The target is a TfoX/Sxy family protein from Streptomyces.

Target sequence: MTPDELFDRVADKLTPLEVSTGKLFGKRALKVHGKAFACLKGDYLAFKLGEGTPAHTKALALPGSELFDASGKNQPFKDWVAVPQTHADQWLRLSKTALKTLTP

Starting nanobody binder, numbered sequentially along the chain: QVQLVESGGGLVQPGGSLRLSCAASGFEDPIDAMGWYRQAPGKQRELVARFLLFGFAKYADSVKGRFTISGDNAKNTVYLQMNSLKPEDTAVYYCNALGIHDNLFGPDKEYWGQGTQVTVSS

A model of the two together, with the target as the first chain:
Amino acid sequence: MTPDELFDRVADKLTPLEVSTGKLFGKRALKVHGKAFACLKGDYLAFKLGEGTPAHTKALALPGSELFDASGKNQPFKDWVAVPQTHADQWLRLSKTALKTLTP
Amino acid sequence: QVQLVESGGGLVQPGGSLRLSCAASGFEDPIDAMGWYRQAPGKQRELVARFLLFGFAKYADSVKGRFTISGDNAKNTVYLQMNSLKPEDTAVYYCNALGIHDNLFGPDKEYWGQGTQVTVSS
Repeated sequence: MTPDELFDRVADKLTPLEVSTGKLFGKRALKVHGKAFACLKGDYLAFKLGEGTPAHTKALALPGSELFDASGKNQPFKDWVAVPQTHADQWLRLSKTALKTLTP
Repeated sequence: QVQLVESGGGLVQPGGSLRLSCAASGFEDPIDAMGWYRQAPGKQRELVARFLLFGFAKYADSVKGRFTISGDNAKNTVYLQMNSLKPEDTAVYYCNALGIHDNLFGPDKEYWGQGTQVTVSS
């Protein structure tokens, strides 16, 4: 499956949870109530997991994962982890985890 | 074996209140949402309220301000407080639970209760 098809599958699975698709930095993103928590860049899905959280640490430890460098100019967001599609089976779980960080 | 156990339906006068509860047991995967749908005779089943177990609640426009959904994540239980009841709220109310599989390629599961009658009449 292409990265766009995998992204579509994640979005479809999350529709019952009030998740919609939109844009962040000109890239496809998952949003809830207007707030982005995942962003597709190439064959990576990046997740807003929060710097210093256990979820952030675990996601960054997945092989090939890195901090999310949205611009490609080596200026990554420290609270986002970009996870390659080789771990696409975990993208839905990571999306649900990021979604929980947006709730009080 | 997943089970949804509903309680709290009944007959009430207009302006009255009822509280529905639904407890879920037997799930193998996390429950991501629980809620209530209703179906009046001759009409399609419609969403009333859904509690997202990470903190959001959604309501049908027709019940906003009158109905309140709440939940206990630790007990897989959802409650629907129905205030200011109107004759148009008369329906069978069904508990619903949704588990979105953590694996992107795993199967989602959706479960329904048997329903409880709510009748609002003078």

The structures and binding effects below, however plausible, are computed rather than measured.

## Mutant 1: F56H and D108W

F56H with D108W appears, in the prediction, to impair binding severely. In the binder's CDR2, His56 keeps Phe56's contact with target His33 and adds a hydrogen bond to Glu18, but loses Thr103. In CDR3, Trp108 trades Asp108's salt bridge to target Lys13 for a backbone hydrogen bond and packing against Lys13 and Pro16. Losing either the greasy ring or the charge pair could be costly. The starting design remains the baseline, which changes only when a mutant beats it.

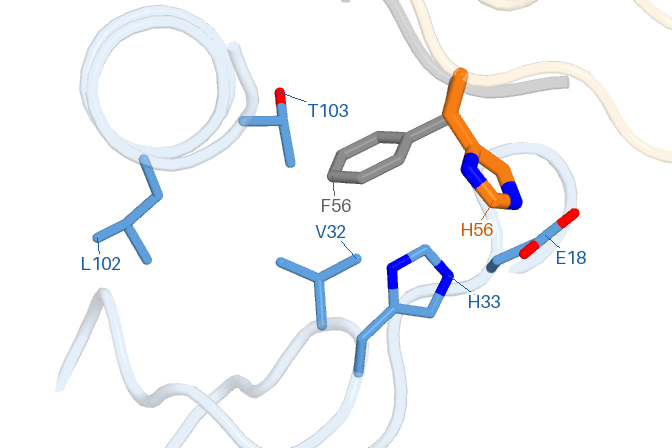
F56H near target Glu18, His33 and Thr103, with the old side chain gray, the new one orange and target residues blue. Dashes in these pictures mark polar contacts in a single prediction; the text follows the consensus of the predictions, so the two can differ.

## Mutant 2: L104I

The predicted affinity of the L104I mutant, set against the baseline, comes out about even. In CDR3, Ile104 keeps leucine's packing against target Arg9, Val10 and Leu92 while giving up Ala88 and Asp89. Those last two contacts seem dispensable.

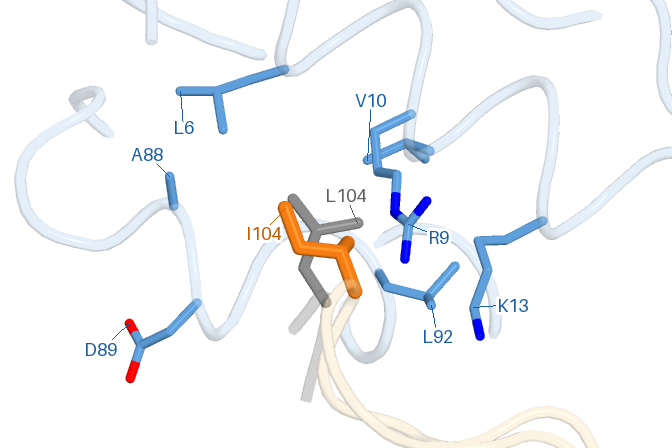
L104I among target Arg9, Val10, Ala88, Asp89 and Leu92.

## Mutant 3: L104V

The computed verdict for L104V is steady binding. The smaller valine also reaches target Arg9, Val10 and Leu92, although it loses Ala88, Asp89 and the backbone hydrogen bond to Arg9. This patch between helices apparently accepts several branched hydrophobic shapes.

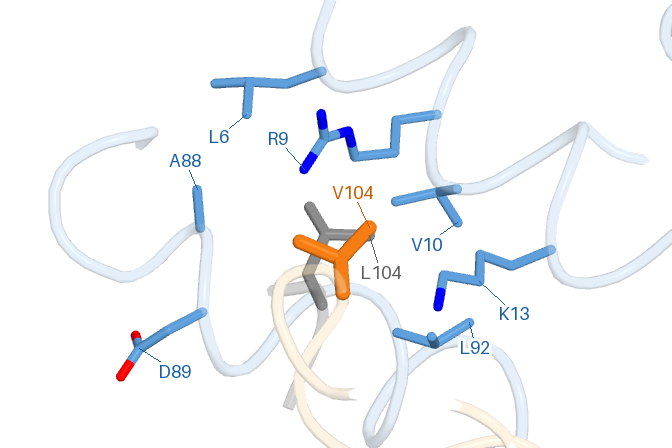
L104V beside target Arg9, Val10 and Leu92.

## Mutant 4: A33E and G106W

The verdict on A33E with G106W is reduced predicted binding. In CDR1, Ala33 grazes target Leu17, whereas Glu33 grazes Pro16 and finds no charged partner. In CDR3, Trp106 keeps glycine's backbone hydrogen bond to target Lys13 but adds no packing. Binder Asp32 also loses target Leu17, so the extra bulk may disturb its neighbors without offering much in return.

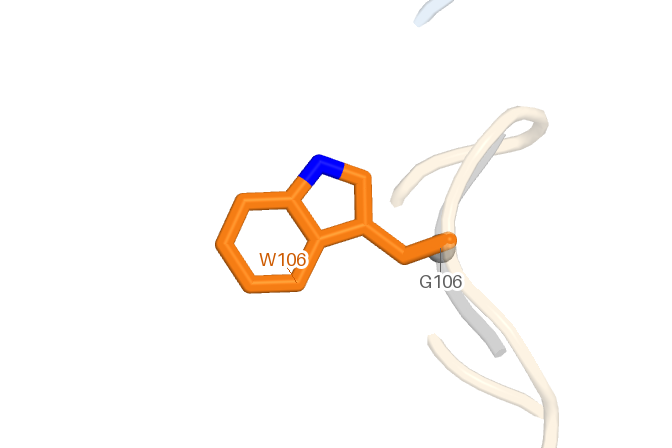
G106W, with no target residue close enough to be drawn.

## Mutant 5: A33G and R50S

Introduced into the baseline, A33G and R50S are predicted to loosen binding. Binder Ala33 and Arg50 lightly touch target Leu17 and Pro16, respectively, and neither smaller replacement holds a contact. Such faint contacts hardly explain the decline, though these side chains may also support the binder's loops.

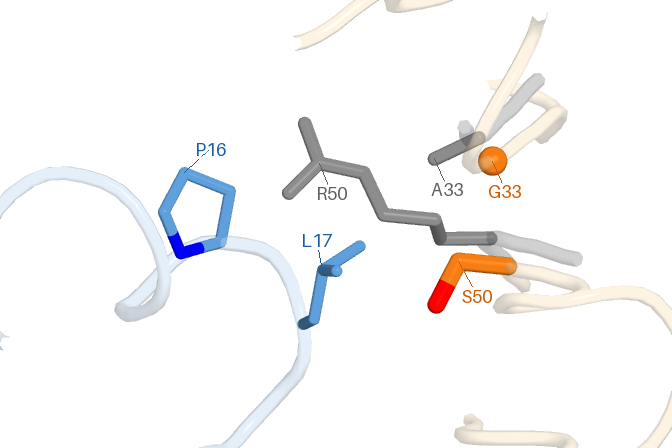
R50S and A33G near target Pro16 and Leu17.

## Mutant 6: F105W

F105W appears to have little effect on modelled binding. In CDR3, tryptophan lies against the same target residues as phenylalanine: Met1, Leu6, Arg9 and Asp89. The larger ring fits but finds no new partner.

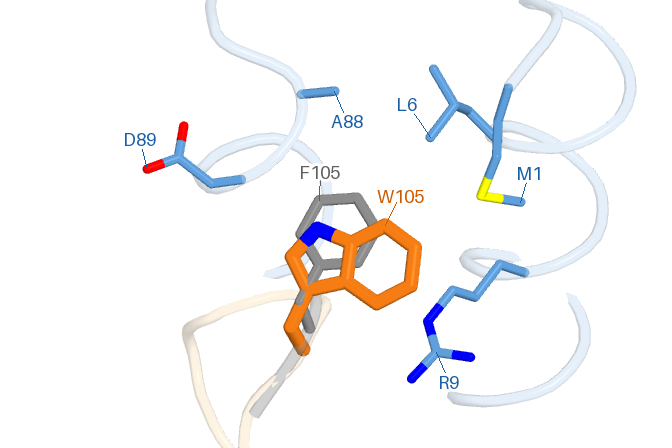
F105W beside target Met1, Leu6, Arg9 and Asp89.

## Mutant 7: F105I

In predicted affinity, the F105I mutant comes out level with the baseline. Ile105 keeps none of the ring's contacts, and binder Ile100 shifts from target Lys13 and Leu92 toward Pro16. The packing at position 105 therefore seems to contribute little, extensive as it looks.

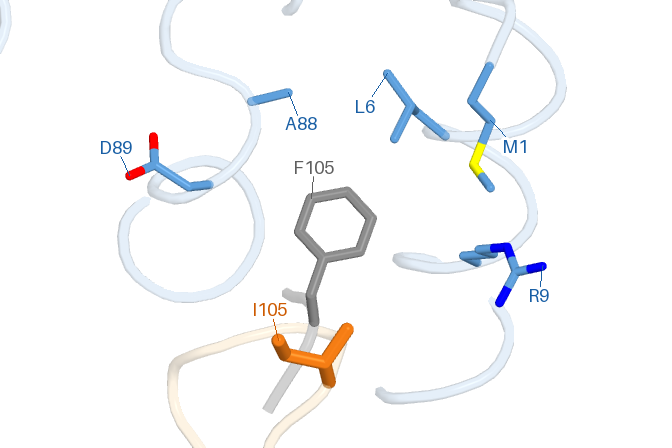
F105I with target Met1, Leu6, Arg9 and Asp89.

## Mutant 8: H101P and D102N

For H101P with D102N, both in CDR3, the computed verdict is improved binding. His101 brushes target Leu92 and Lys96, while Pro101 brushes Lys13 and Leu92. Asn102 still packs against target Arg93, though without Asp102's backbone hydrogen bond, and the salt bridge to Lys96 becomes a hydrogen bond.

Meanwhile, in CDR2, binder Leu53 takes over from Phe54 against target Leu17, Leu99 and Lys100. Proline may stiffen CDR3 in a useful shape, but neither replacement is tested alone. Both enter the baseline.

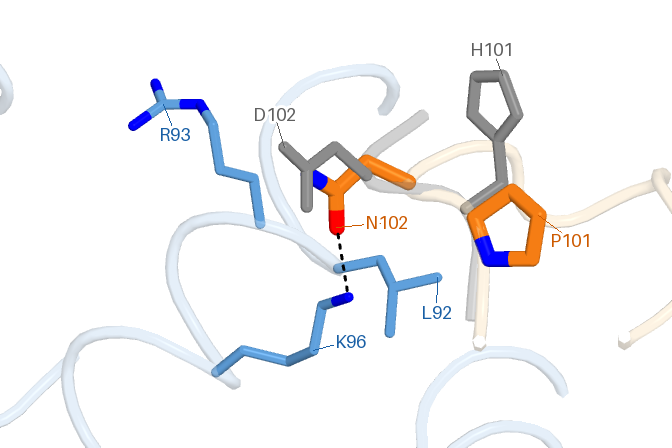
D102N and H101P near target Leu92, Arg93 and Lys96.

## Mutant 9: L104I

The verdict on L104I in this new background is essentially unchanged predicted binding. Isoleucine retains leucine's contacts with target Arg9, Val10 and Leu92 and adds Lys13. The extra contact brings no evident benefit, and Leu104 stays.

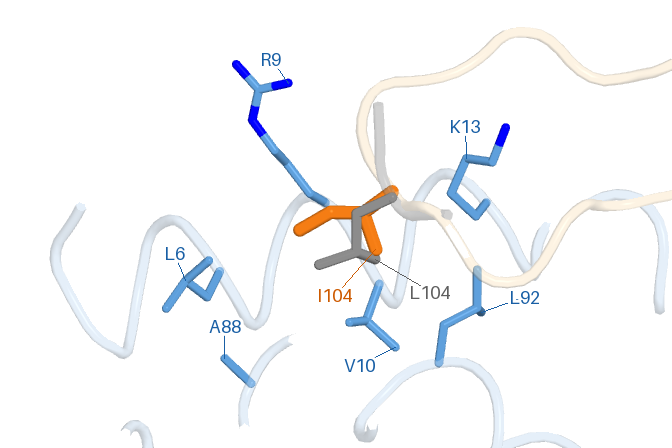
L104I among target Arg9, Val10, Lys13 and Leu92.

## Mutant 10: F54G

Built into the baseline, F54G tightens modelled binding. Binder Phe54 no longer has a stable partner, and Gly54 sits lightly against target Leu99, Lys100, Leu102 and Pro104. Its neighbor Leu53 gains target Lys96. Removing an idle ring and freeing the backbone probably lets CDR2 settle closer to the target. Gly54 is carried forward.

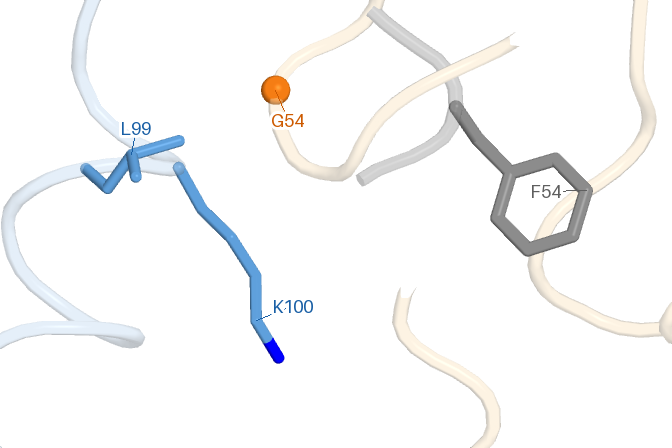
F54G near target Leu99 and Lys100, with the old binder laid onto the new pose.

## Mutant 11: L104I and P107A

L104I with P107A appears to impair predicted binding greatly. In the baseline, Leu104 packs against target Arg9, Val10 and Leu92, and Pro107 just touches Lys13. The mutant cannot be placed reliably on the target, so its contacts are unknown. Since L104I is tolerated in earlier backgrounds, suspicion falls on losing a proline that may shape CDR3, though P107A is not tested alone.

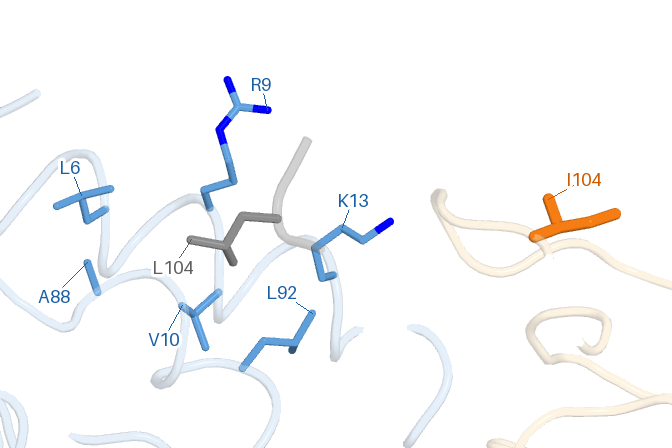
L104I near target Arg9, Val10 and Leu92, with the mutant laid onto the earlier design's pose.

## Mutant 12: G54K and L98Y

The expected affinity of the G54K, L98Y mutant falls behind the baseline's. In CDR3, Tyr98 rests on target Pro16 just as leucine does. Lys54 keeps only target Pro104 among glycine's light contacts, while binder Leu53 loses Leu17 and Lys96, and binder Phe56 loses Val32. This suggests that a long side chain at 54 unseats CDR2, although tyrosine may share the blame.

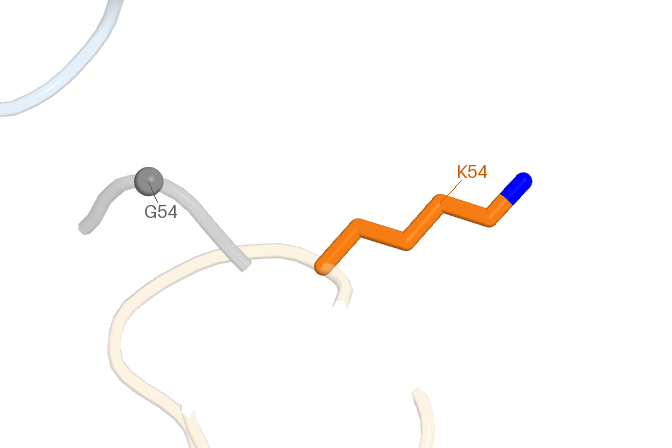
G54K, with the old binder laid onto the new pose and no target residue near enough to draw.

## Mutant 13: A57T and K58S

The computed verdict for A57T with K58S, both in CDR2, is improved binding. Thr57 grazes target His33, where alanine makes no lasting contact. Ser58 replaces lysine's salt bridge to target Glu18 with a hydrogen bond. Binder Phe56 gains target Leu99 and Leu102, and binder Leu104 recovers its backbone hydrogen bond to Arg9.

A short polar partner for Glu18 may let the ring at 56 seat more fully, though the two replacements cannot be separated. Both join the baseline.

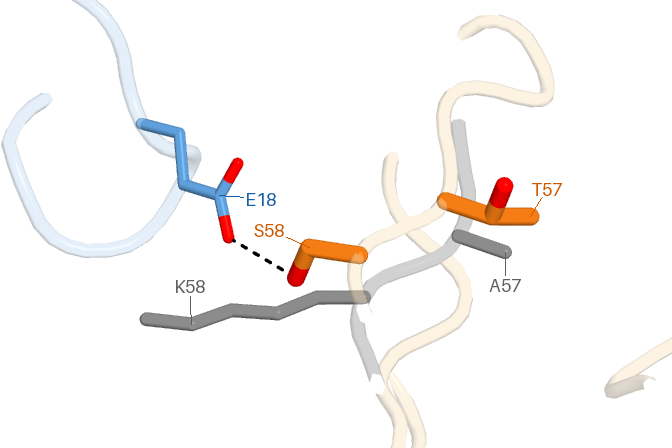
K58S and A57T with target Glu18.

## Mutant 14: L53F and N102L

The verdict on L53F with N102L is sharply reduced predicted binding. Binder Leu53 packs against target Leu17, Lys96, Leu99 and Lys100, whereas Phe53 merely skims Lys100. Binder Leu102 touches target Leu92, Arg93 and Lys96 but cannot form asparagine's hydrogen bond to Lys96. A poorly fitting ring and a lost polar partner are both plausible causes, and a new salt bridge from binder Arg50 to target Glu18 does not compensate.

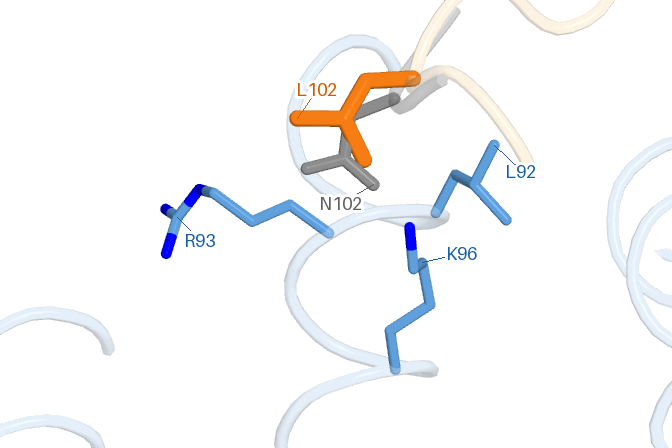
N102L beside target Leu92, Arg93 and Lys96.

## Mutant 15: S58L and L104V

Placed in the baseline, S58L and L104V are predicted to loosen binding greatly. The binder adopts a different pose in which neither new residue holds a contact. Ser58's hydrogen bond to target Glu18 is gone, as is Leu104's hold on Arg9, Val10 and Leu92. Valine is tolerated in the starting design, so a greasy leucine facing the Glu18 carboxylate is the likelier, though unproven, cause.

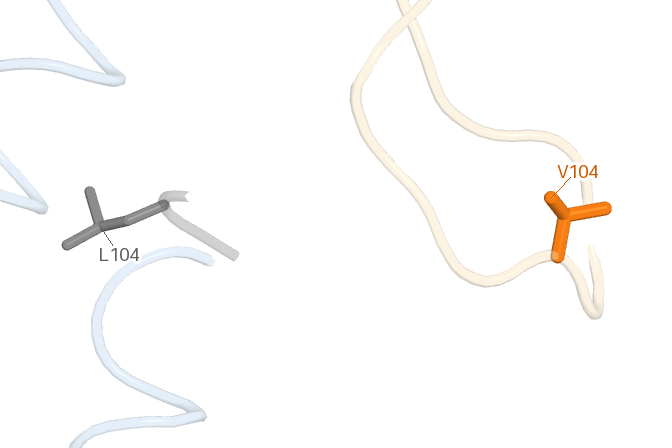
L104V, with the old binder laid onto the new pose and no target residue within drawing range.

## Mutant 16: S58G and L98P

S58G with L98P appears to impair modelled binding severely. Gly58 has no hydroxyl to offer target Glu18, and binder Phe56 loses target Leu99. Pro98 keeps leucine's contact with target Pro16, but nearby Ile100 of the binder slides from Lys13 toward Pro16 and Leu92. The missing hydrogen bond, a backbone strained by proline, or both could be responsible.

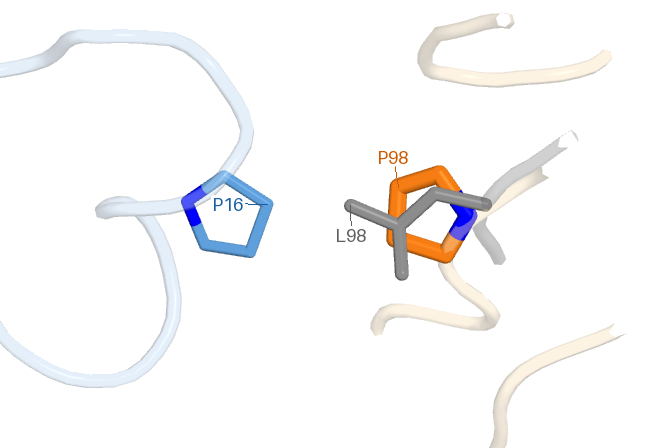
L98P against target Pro16.

## Mutant 17: G54P and T57V

In predicted affinity, the G54P, T57V mutant comes out behind the baseline. Val57 grazes target His33 as threonine does, while Pro54 retains only target Pro104 from glycine's contacts. Binder Leu53 again loses target Leu17 and Lys96, and binder Arg50 swaps a hydrogen bond to the Pro16 backbone for a salt bridge with Glu18. The resemblance to the mutant carrying G54K suggests that this turn prefers glycine.

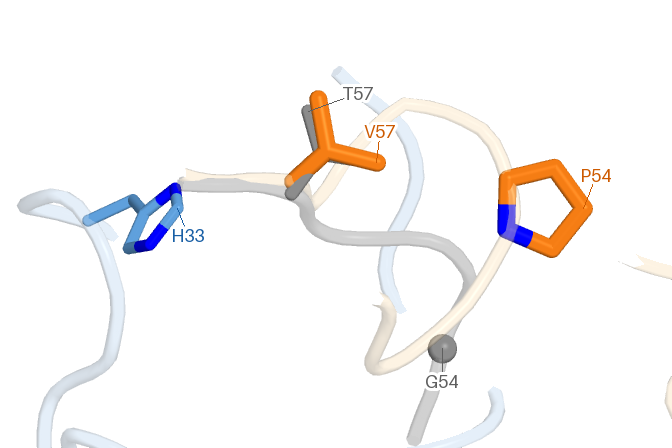
G54P and T57V near target His33, with the old binder laid onto the new pose.

## Mutant 18: L52F and F56Y

For L52F with F56Y, the computed verdict is worsened binding. In CDR2, Phe52 keeps leucine's contacts with target Leu17 and Glu18. Tyr56 retains target Val32, His33, Leu99 and Pro104 but loses Lys35 and Leu102. The added hydroxyl may suit this largely hydrophobic patch poorly, or the larger residue at 52 may crowd the loop.

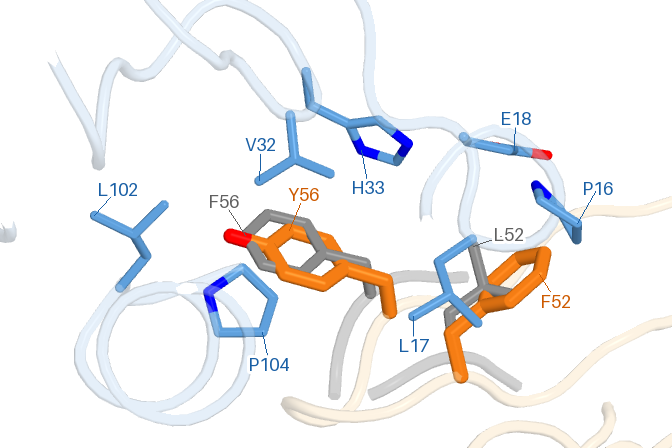
F56Y and L52F near target Leu17, Glu18, Val32, His33, Leu102 and Pro104.

## Mutant 19: L98H and N102D

The verdict on L98H with N102D is roughly unchanged predicted binding. His98 takes leucine's place against target Pro16. Asp102 keeps the packing on target Arg93 and turns the hydrogen bond to Lys96 back into a salt bridge. Unless the two effects cancel, either polar residue serves at 102, regardless of charge. Neither replacement is kept.

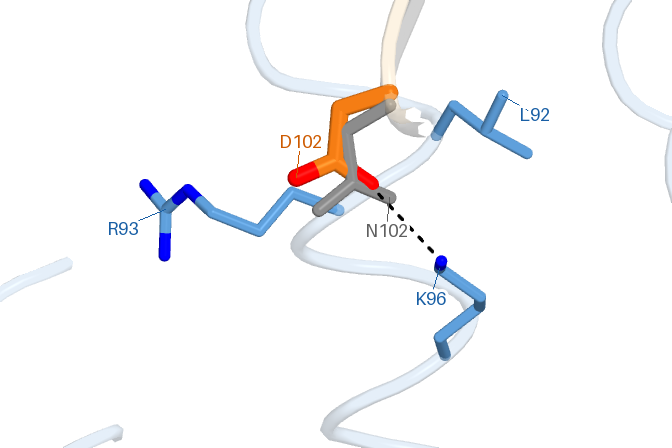
N102D beside target Leu92, Arg93 and Lys96.

## What the target wants

The best design is mutant 13, which carries F54G, A57T, K58S, H101P and D102N. It has a confidently modelled interface and is predicted to bind far better than the starting design.

Final sequence: QVQLVESGGGLVQPGGSLRLSCAASGFEDPIDAMGWYRQAPGKQRELVARFLLGGFTSYADSVKGRFTISGDNAKNTVYLQMNSLKPEDTAVYYCNALGIPNNLFGPDKEYWGQGTQVTVSS

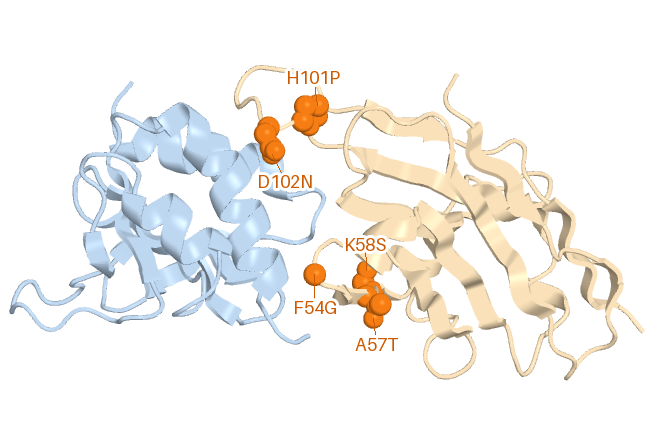
The final complex, with the target pale blue, the binder pale orange and side chains that differ from the start as orange spheres.

In CDR2, the predictions favor hydrophobic packing: Leu52 and Leu53 against target Leu17, Leu53 also against Leu99 and Lys100, and Phe56 across Val32, His33, Leu99 and Leu102. They favor glycine at binder position 54 and a small hydrogen bonding residue at 58, facing target Glu18.

In CDR3, they favor a branched hydrophobic residue at 104 against target Arg9, Val10 and Leu92, and asparagine or aspartate at 102 for target Lys96. Binder Ile100 packs against target Lys13 and Leu17, while binder Asp32 and Asp108 pair with Lys96 and Lys13, respectively. Pro101 and Pro107 may hold the loop in shape, and position 105 is permissive.

The predictions argue against larger rings at binder positions 52 and 53, polar rings at 56, lysine or proline at 54, and removing the polar partners of target Glu18, Lys96 and Lys13. These warnings all come from paired replacements, so the cost of each one alone remains an inference.